# Nanobody variants against an ABM domain-containing protein

The target was an ABM domain-containing protein, of which the sequence used may represent a single domain.

Target sequence: MKISNPDWILMANLTIVAHINAKEDQVELVKSELLKLIPPTLKEEGCLNYDLHQDNENPAHFMFYENWESRELWQQHSAGQPLKDFGAATEGAVEGIQIHEMTQIV

Starting nanobody (VHH): DVQLVESGGGLVQAGGSLRLSCAASGFTVRSSVMYWGRQAPGKGREWVSGIAGGEGRIAYASSVKGRFTISRDNAKNTLYLQMNNLKPEDTALYYCAKLVRTARGIYDYWGQGTQVTVSS

This is the structural model for those sequences.
């Protein structure tokens, strides 16, 4: 089946780098809840990857590396139920979250 | 659930015009990658025109460029294909489709199609 012209479909990606810093005594809870985000997110329209990392020198520091088809689809993800569930389950357990919206250069 | 219902096909003389509609439900047309395809009798499916989500970048197959115009009405959640200067070789079953890209794969939803027959 010929589904599309590849050039116009493979356009405009959004890269997200999200840092999550758990409270020192809450690292395992935050890690467990972050892991729960992965299966549903990988099935979401527009999610191209959703990679979770833990800092080798600071176990309380986690990082998501994500690519999305568009900012609009990433915003739908941000407002989705899995993230609402994460927020509820980790209330009071996260020191901070920093999100960087980036454009891939190469 | 994703549903796509095409309409507006029919019999038309060469040189004539038709406007196809694709009523979408279960998703938002504005945010979706959508396209029109067609299948003539005894031939494979051919991509005709597509529109990207968000800003709505548009592309056409070379065989229809300048004659066909894809558009959408986001308020009605509907995709259109205006077909002008129709030729007998445009005779086909026309279907609209939603393209879904995920980290787990790429797949299409499409409707049952609407028949366009162009006669001399």
């Amino acid at each position: 089946m010929k589904i599309s012209n590849p050039d116009w479909i493979l356009m405009a990606n959004l890269t997200i780098v999200a840092h999550i810093n758990a409270k020192e005594d809450q690292v395992e809870l935050v890690k467990s809840e972050l892991l729960k985000l992965i299966p549903p997110t990988l099935k979401e329209e527009g999610c191209l990857n959703y990679d979770l990392h833990q800092d080798n020198e600071n176990p309380a520091h986690f990082m998501f590396y994500e690519n999305w088809e568009s900012r609009e689809l990433w915003q739908q993800h941000s407002a989705g139920q899995p993230l609402k569930d994460f927020g509820a389950a980790t209330e009071g357990a996260v020191e901070g979250i920093q999100i960087h919206e980036m454009t891939q250069i190469v | 659930d994703v549903q796509l219902v095409e309409s507006g096909g029919g019999l038309v003389q060469a040189g004539g015009s038709l406007r196809l509609s694709c009523a979408a439900s279960g998703f938002t047309v504005r945010s979706s990658v959508m396209y029109w395809g067609r299948q003539a009798p005894g031939k494979g499916r051919e991509w005709v025109s597509g529109i990207a989500g968000g800003e709505g970048r548009i592309a056409y197959a070379s065989s229809v460029k300048g004659r066909f115009t894809i558009s959408r009405d986001n308020a009605k959640n509907t995709l259109y294909l205006q077909m002008n200067n129709l030729k007998p070789e445009d005779t086909a079953l026309y279907y609209c489709a939603k393209l879904v890209r995920t980290a787990r794969g790429i797949y299409d939803y499409w409707g049952q199609g609407t028949q366009v027959t162009v006669s001399s």

Numbering is sequential along each chain and follows no antibody scheme. The site on the target comprised an N-terminal patch (M1, I3 and W8 to M11), a stretch running from helix through loop to strand (L42 to N49), and loop residue E69 with helical E72, L73 and Q76. All structures were computed, and every binding outcome is a prediction from a modeled interface, not a measurement.

1. The first edit was S31->I in CDR1, where serine only grazed target E72, L73 and Q76. With this edit, the complex was predicted to be more stable than that of the starting design. Isoleucine rested against target E72, probably offering more nonpolar surface to the carbon stem of the glutamate. This design became the incumbent.

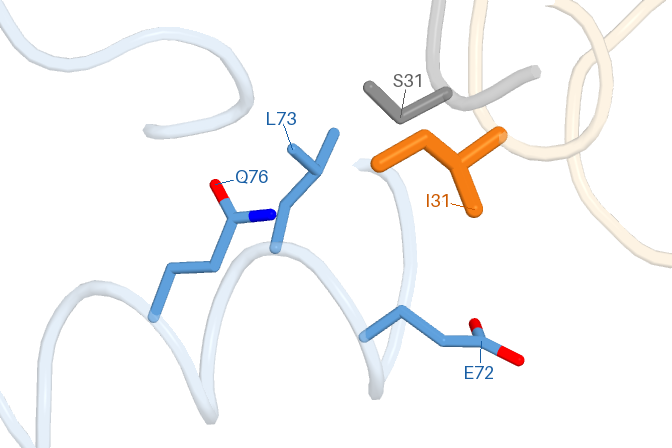
S31->I beside target E72, L73 and Q76, with the old side chain in gray, the new one in orange and target residues in blue. The close-ups each come from a single predicted structure, whose polar contacts are dashed; the text follows the consensus of the predictions, so the two can differ.

2. V100->Y replaced a CDR3 valine that lay against target E45. In summary, predicted binding moved sharply downward from the incumbent. The variant could not be placed reliably on the target, so its contacts were unknown. The aromatic ring may have been too large for the space beside E45.

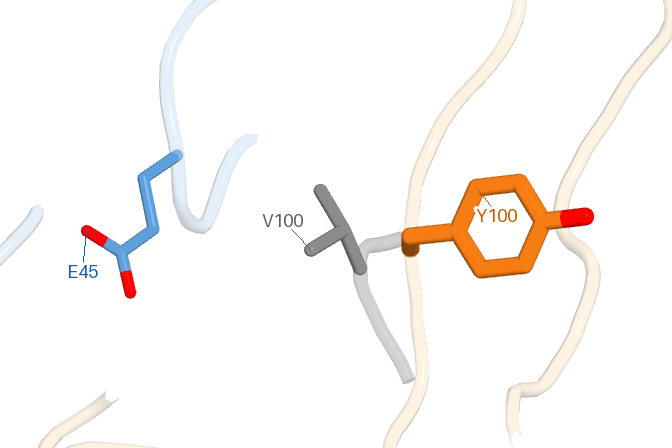
V100->Y with target E45.

3. Y35->K altered a CDR1 tyrosine that touched target I3 in the starting design but had no consistent contact in the incumbent. The edit seemed to hurt predicted binding badly. No dependable complex emerged. The ring may support the neighboring binder loops in a way that a flexible, charged lysine cannot.

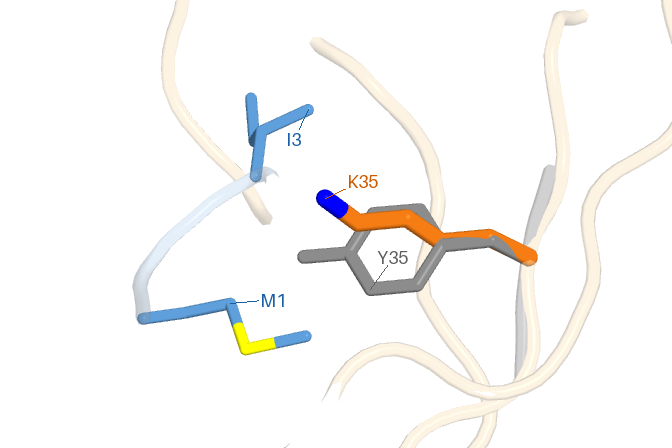
Y35->K laid onto the incumbent's pose, with target M1 and I3.

4. Y35->F kept the ring at the same position and removed only its hydroxyl. Under this edit, the modeled interface became far weaker. The binding arrangement was again uncertain. Since the ring alone did not suffice, the hydroxyl may have had a structural role, though the target contacts did not reveal one.

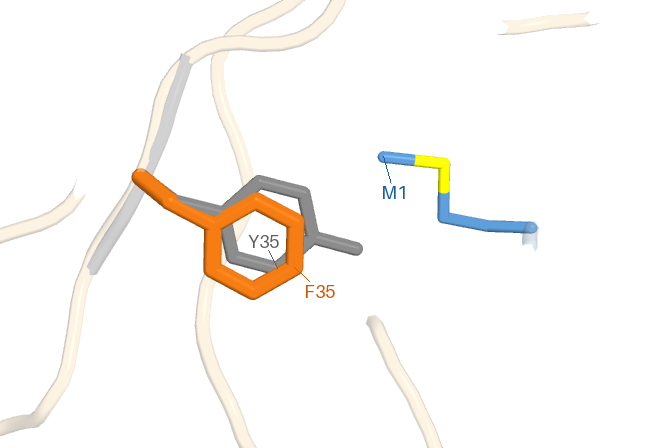
Y35->F laid onto the incumbent's pose, with target M1.

5. A103->D changed a CDR3 alanine that nestled against target L42 and C47 and formed backbone-to-backbone hydrogen bonds with both. Next to the incumbent, the variant was predicted to bind far worse. It found no convincing position on the target. Such close backbone pairing probably left little room for a larger side chain, or for water around a charge.

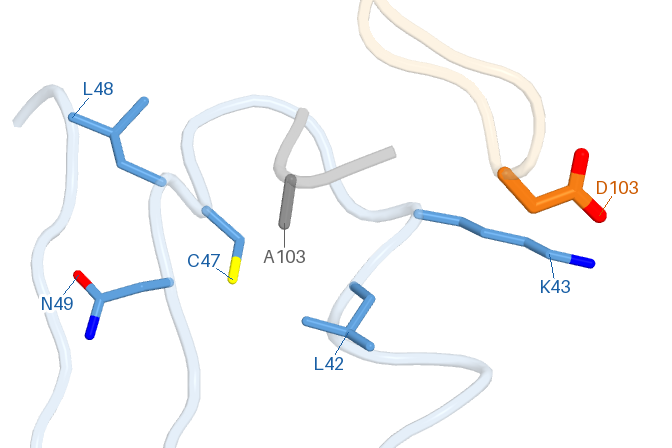
A103->D laid onto the incumbent's pose, with target L42, K43, C47, L48 and N49.

6. I31->V trimmed one carbon from the CDR1 isoleucine resting on target E72. With the edit made, binding was expected to be comparable. Valine touched target E72 and L73, suggesting that either branched, nonpolar side chain suited this helix surface. The incumbent kept I31.

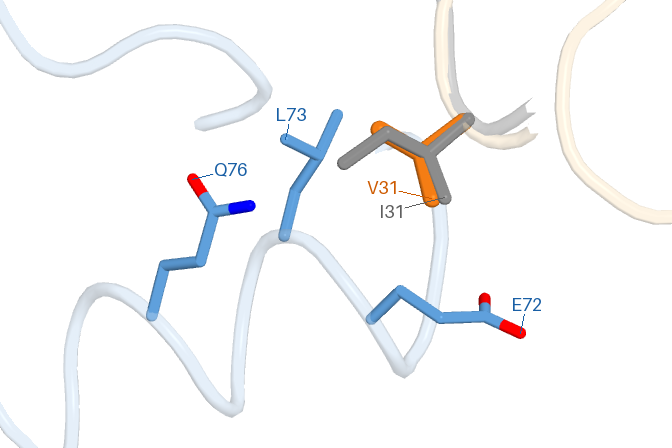
I31->V with target E72, L73 and Q76.

7. L99->P replaced a CDR3 leucine in contact with target I9. Once the binder carried proline, the complex was predicted to be much less stable. Its geometry could not be established. Proline lacks leucine's reach, restricts the backbone and has no amide hydrogen, so it may have both lost the contact and distorted CDR3.

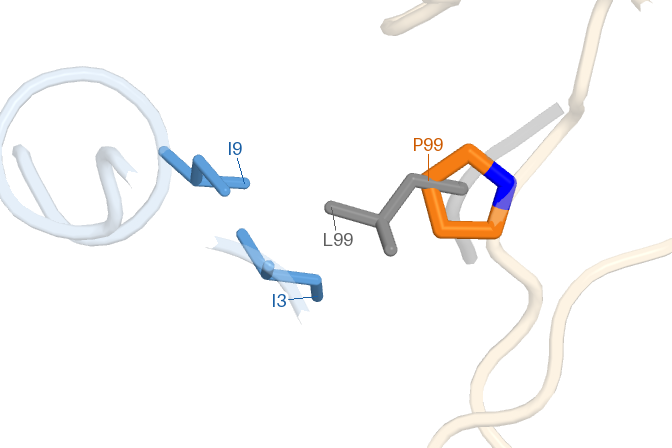
L99->P laid onto the incumbent's pose, with target I3 and I9.

8. G54->S added a side chain in CDR2, where glycine had no lasting contact with the target. The direction of predicted binding was upward. Serine formed a hydrogen bond to target E72, while binder R30 lost its salt bridge to E72 and binder R101 lost its hydrogen bond to the backbone of target I9. The gain could have come from the new bond, or simply from a small side chain making the loop less flexible. This design became the incumbent, carrying I31 and S54.

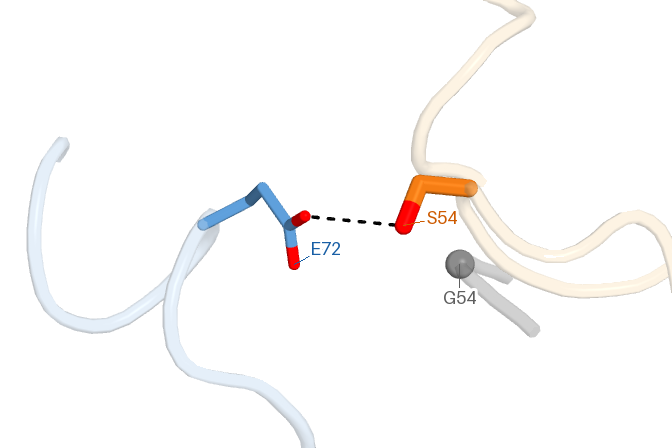
G54->S with target E72.

9. K98->N exchanged the CDR3 lysine that formed a salt bridge with target E45. The edit appeared to do severe harm to computed binding. No trustworthy bound structure was obtained. Asparagine is shorter and neutral, so loss of the charge pair was the likely cause.

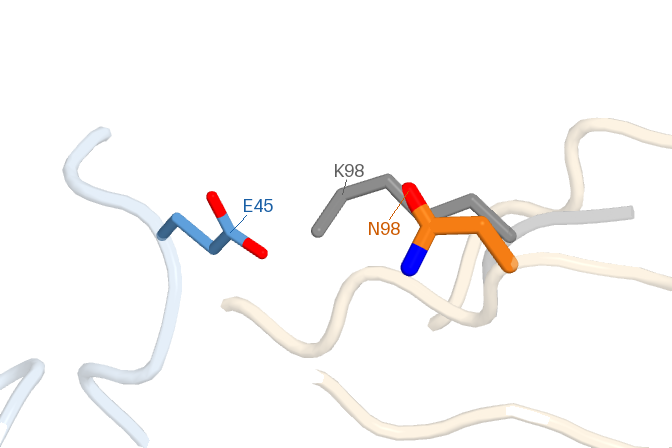
K98->N with target E45.

10. D108->M replaced a CDR3 aspartate lying against target I3 and S4. Under this edit, the interface was predicted to weaken. Methionine touched target M1 instead, and binder R104 lost its backbone hydrogen bond with target L42. The new nonpolar contact apparently did not make up for the disturbance elsewhere in the loop.

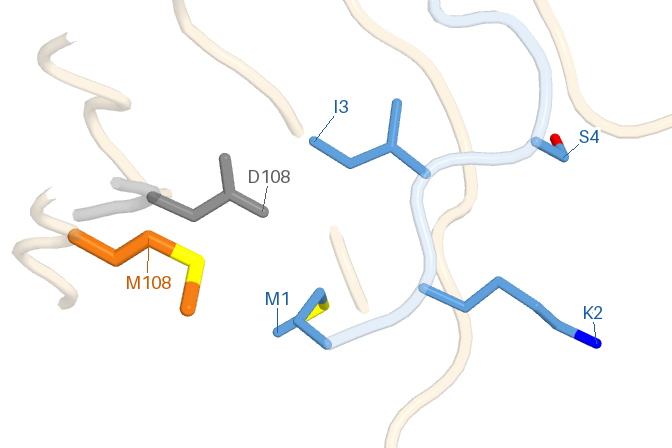
D108->M with target M1, K2, I3 and S4.

11. E55->Q neutralized a CDR2 glutamate that had no regular partner on the target. Compared with the incumbent, the variant was expected to bind much more weakly. Its placement was unresolved, and the contacts did not explain the result. The charge may have helped organize the binder's own loops.

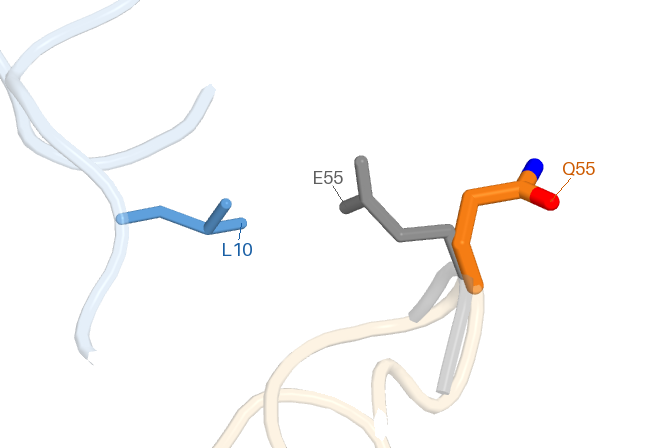
E55->Q laid onto the incumbent's pose, with target L10.

12. I31->Q put a longer, polar side chain where the CDR1 isoleucine met target E72. With this edit made, predicted binding was far poorer. Glutamine still touched E72 and added a hydrogen bond to target Q76. Binder R30 regained its salt bridge with E72, while binder S54 lost its bond to that residue. Taken with serine, valine and isoleucine, this suggested that compact nonpolar bulk mattered more here than an extra polar bond.

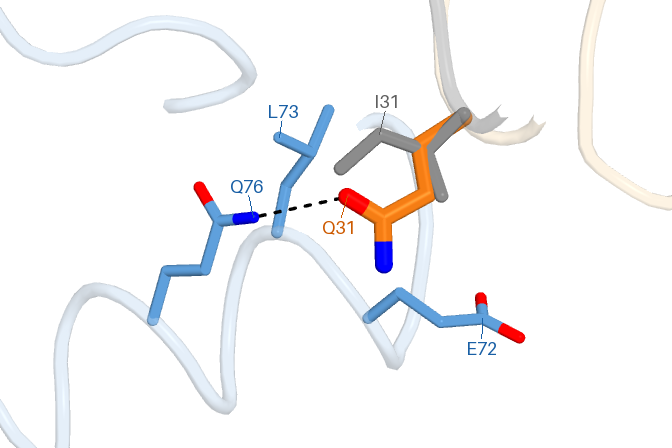
I31->Q with target E72, L73 and Q76.

13. A59->G removed a CDR2 methyl group that sat against target W8. With glycine in place, the modeled complex was about as stable as before. The residue now only brushed W8. The methyl probably contributed little, perhaps because other binder residues also touched this tryptophan. The incumbent kept A59.

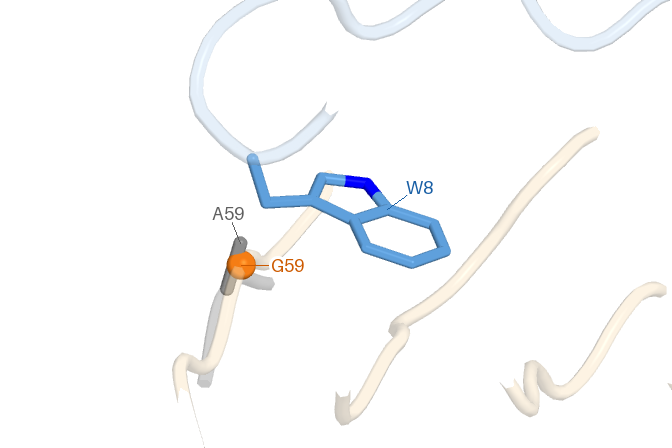
A59->G with target W8.

14. A103->I enlarged the CDR3 alanine that paired its backbone with target L42 and C47 and touched both, along with L48. In summary, predicted binding fell steeply. No reliable arrangement of the two chains was found. Charged and nonpolar replacements had now fared alike, pointing to size as the likely constraint.

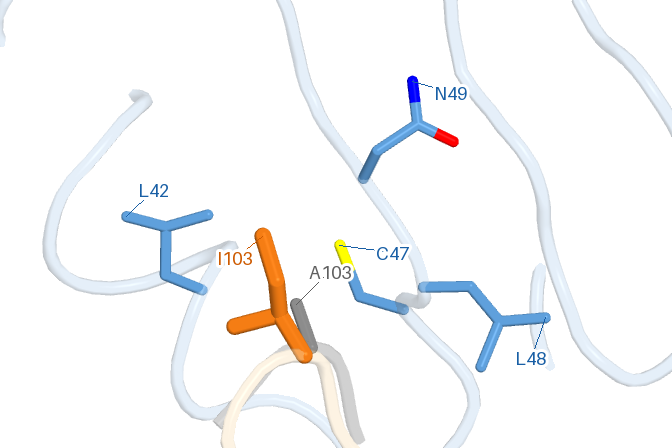
A103->I with target L42, C47, L48 and N49.

15. V100->H replaced the CDR3 valine next to target E45. The edit seemed to hurt modeled binding. Histidine kept the E45 contact and binder R57 gained a hydrogen bond to the backbone of target W8, but binder R104 lost its backbone bond with target L42. As with tyrosine, though less severely, a ring may have pushed CDR3 out of position.

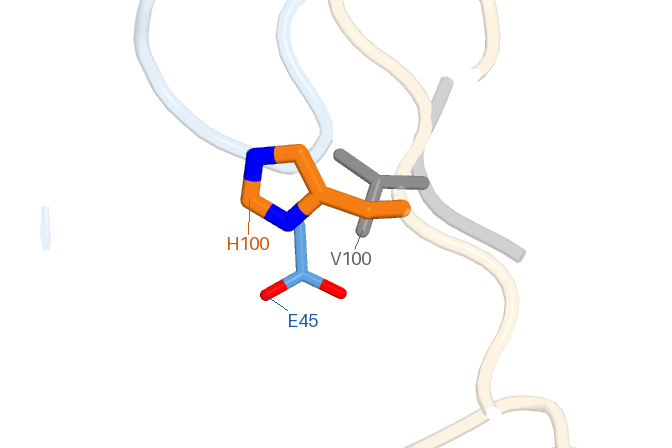
V100->H with target E45.

16. S54->A removed the CDR2 hydroxyl from the serine that hydrogen-bonded to target E72. Under this edit, the predicted interface became neither clearly stronger nor weaker. Alanine scarcely reached E72, and binder R57 gained a hydrogen bond to the backbone of target W8. Serine's advantage over glycine may therefore have come mainly from having a small side chain, although the R57 bond could have compensated. The incumbent kept S54.

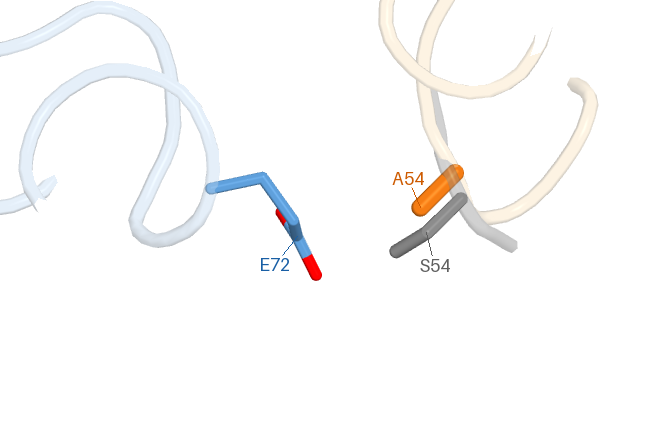
S54->A with target E72.

17. V33->I lengthened a CDR1 valine whose only target contact in the incumbent was W8. Next to that design, the variant was predicted to bind better. Isoleucine reached target W8, I9, M11 and E69, and salt bridges formed from binder R30 to target E72 and from binder R101 to target E69. The extra carbon probably filled a largely nonpolar space and may have settled the adjacent loops. This design became the incumbent, carrying I31, I33 and S54.

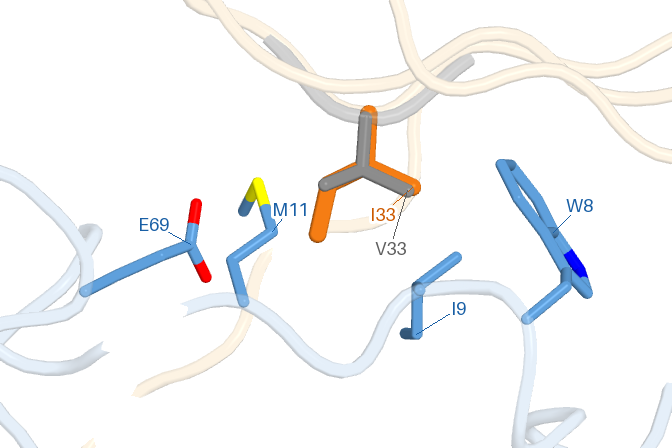
V33->I with target W8, I9, M11 and E69.

18. I33->K introduced a charge where isoleucine contacted target W8, I9, M11 and E69. With the edit made, binding was expected to be comparable. Lysine lay along W8, I9 and M11 and formed a salt bridge with E69, while binder R101 lost its own bridge to E69 and binder I31 gained contact with target Q76. Lysine's carbon chain apparently stood in for isoleucine, with one charge pair traded for another. The incumbent kept I33.

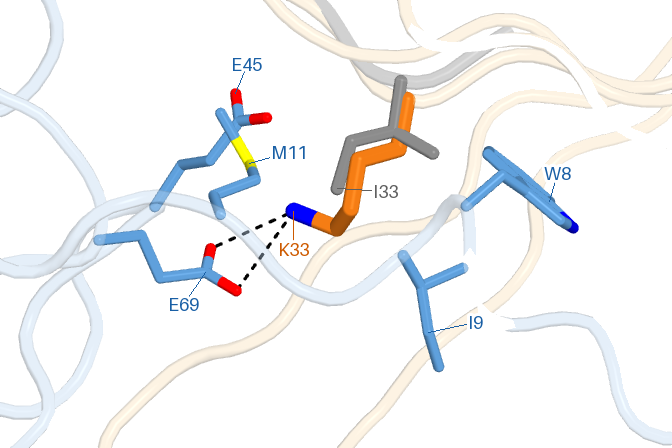
I33->K with target W8, I9, M11, E45 and E69.

The best design overall was design 17, combining S31->I, V33->I and G54->S. It was predicted to bind far better than the starting nanobody, with moderate confidence in the modeled interface.

Final sequence: DVQLVESGGGLVQAGGSLRLSCAASGFTVRISIMYWGRQAPGKGREWVSGIAGSEGRIAYASSVKGRFTISRDNAKNTLYLQMNNLKPEDTALYYCAKLVRTARGIYDYWGQGTQVTVSS

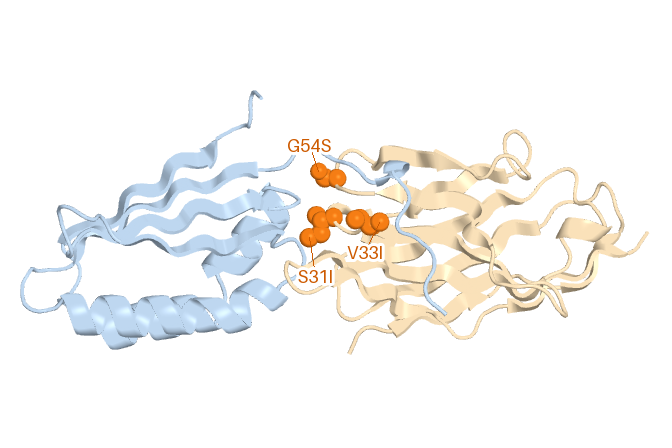
The whole final complex, with the target in pale blue, the binder in pale orange and side chains that differ from the start as orange spheres.

The predictions favored a binder whose CDR3 paired backbone to backbone with the target, through R101 to target G46, A103 to target L42 and C47, and R104 to target L42. This arrangement was best served by a very small side chain at binder position 103, a compact valine at 100 and a positive lysine at 98 facing target E45. In CDR1, the models preferred isoleucine or valine at 31 against target E72, and a carbon chain at 33 long enough to reach target W8, I9 and M11, as in isoleucine or lysine. In CDR2, serine or alanine suited position 54, and alanine or glycine suited 59.

The predictions argued against rings at binder position 100, larger residues at 103, proline at 99, asparagine at 98, glutamine at 31 and methionine in place of D108. They also favored keeping binder Y35 and E55, which tolerated none of the replacements tried despite having little direct contact with the target.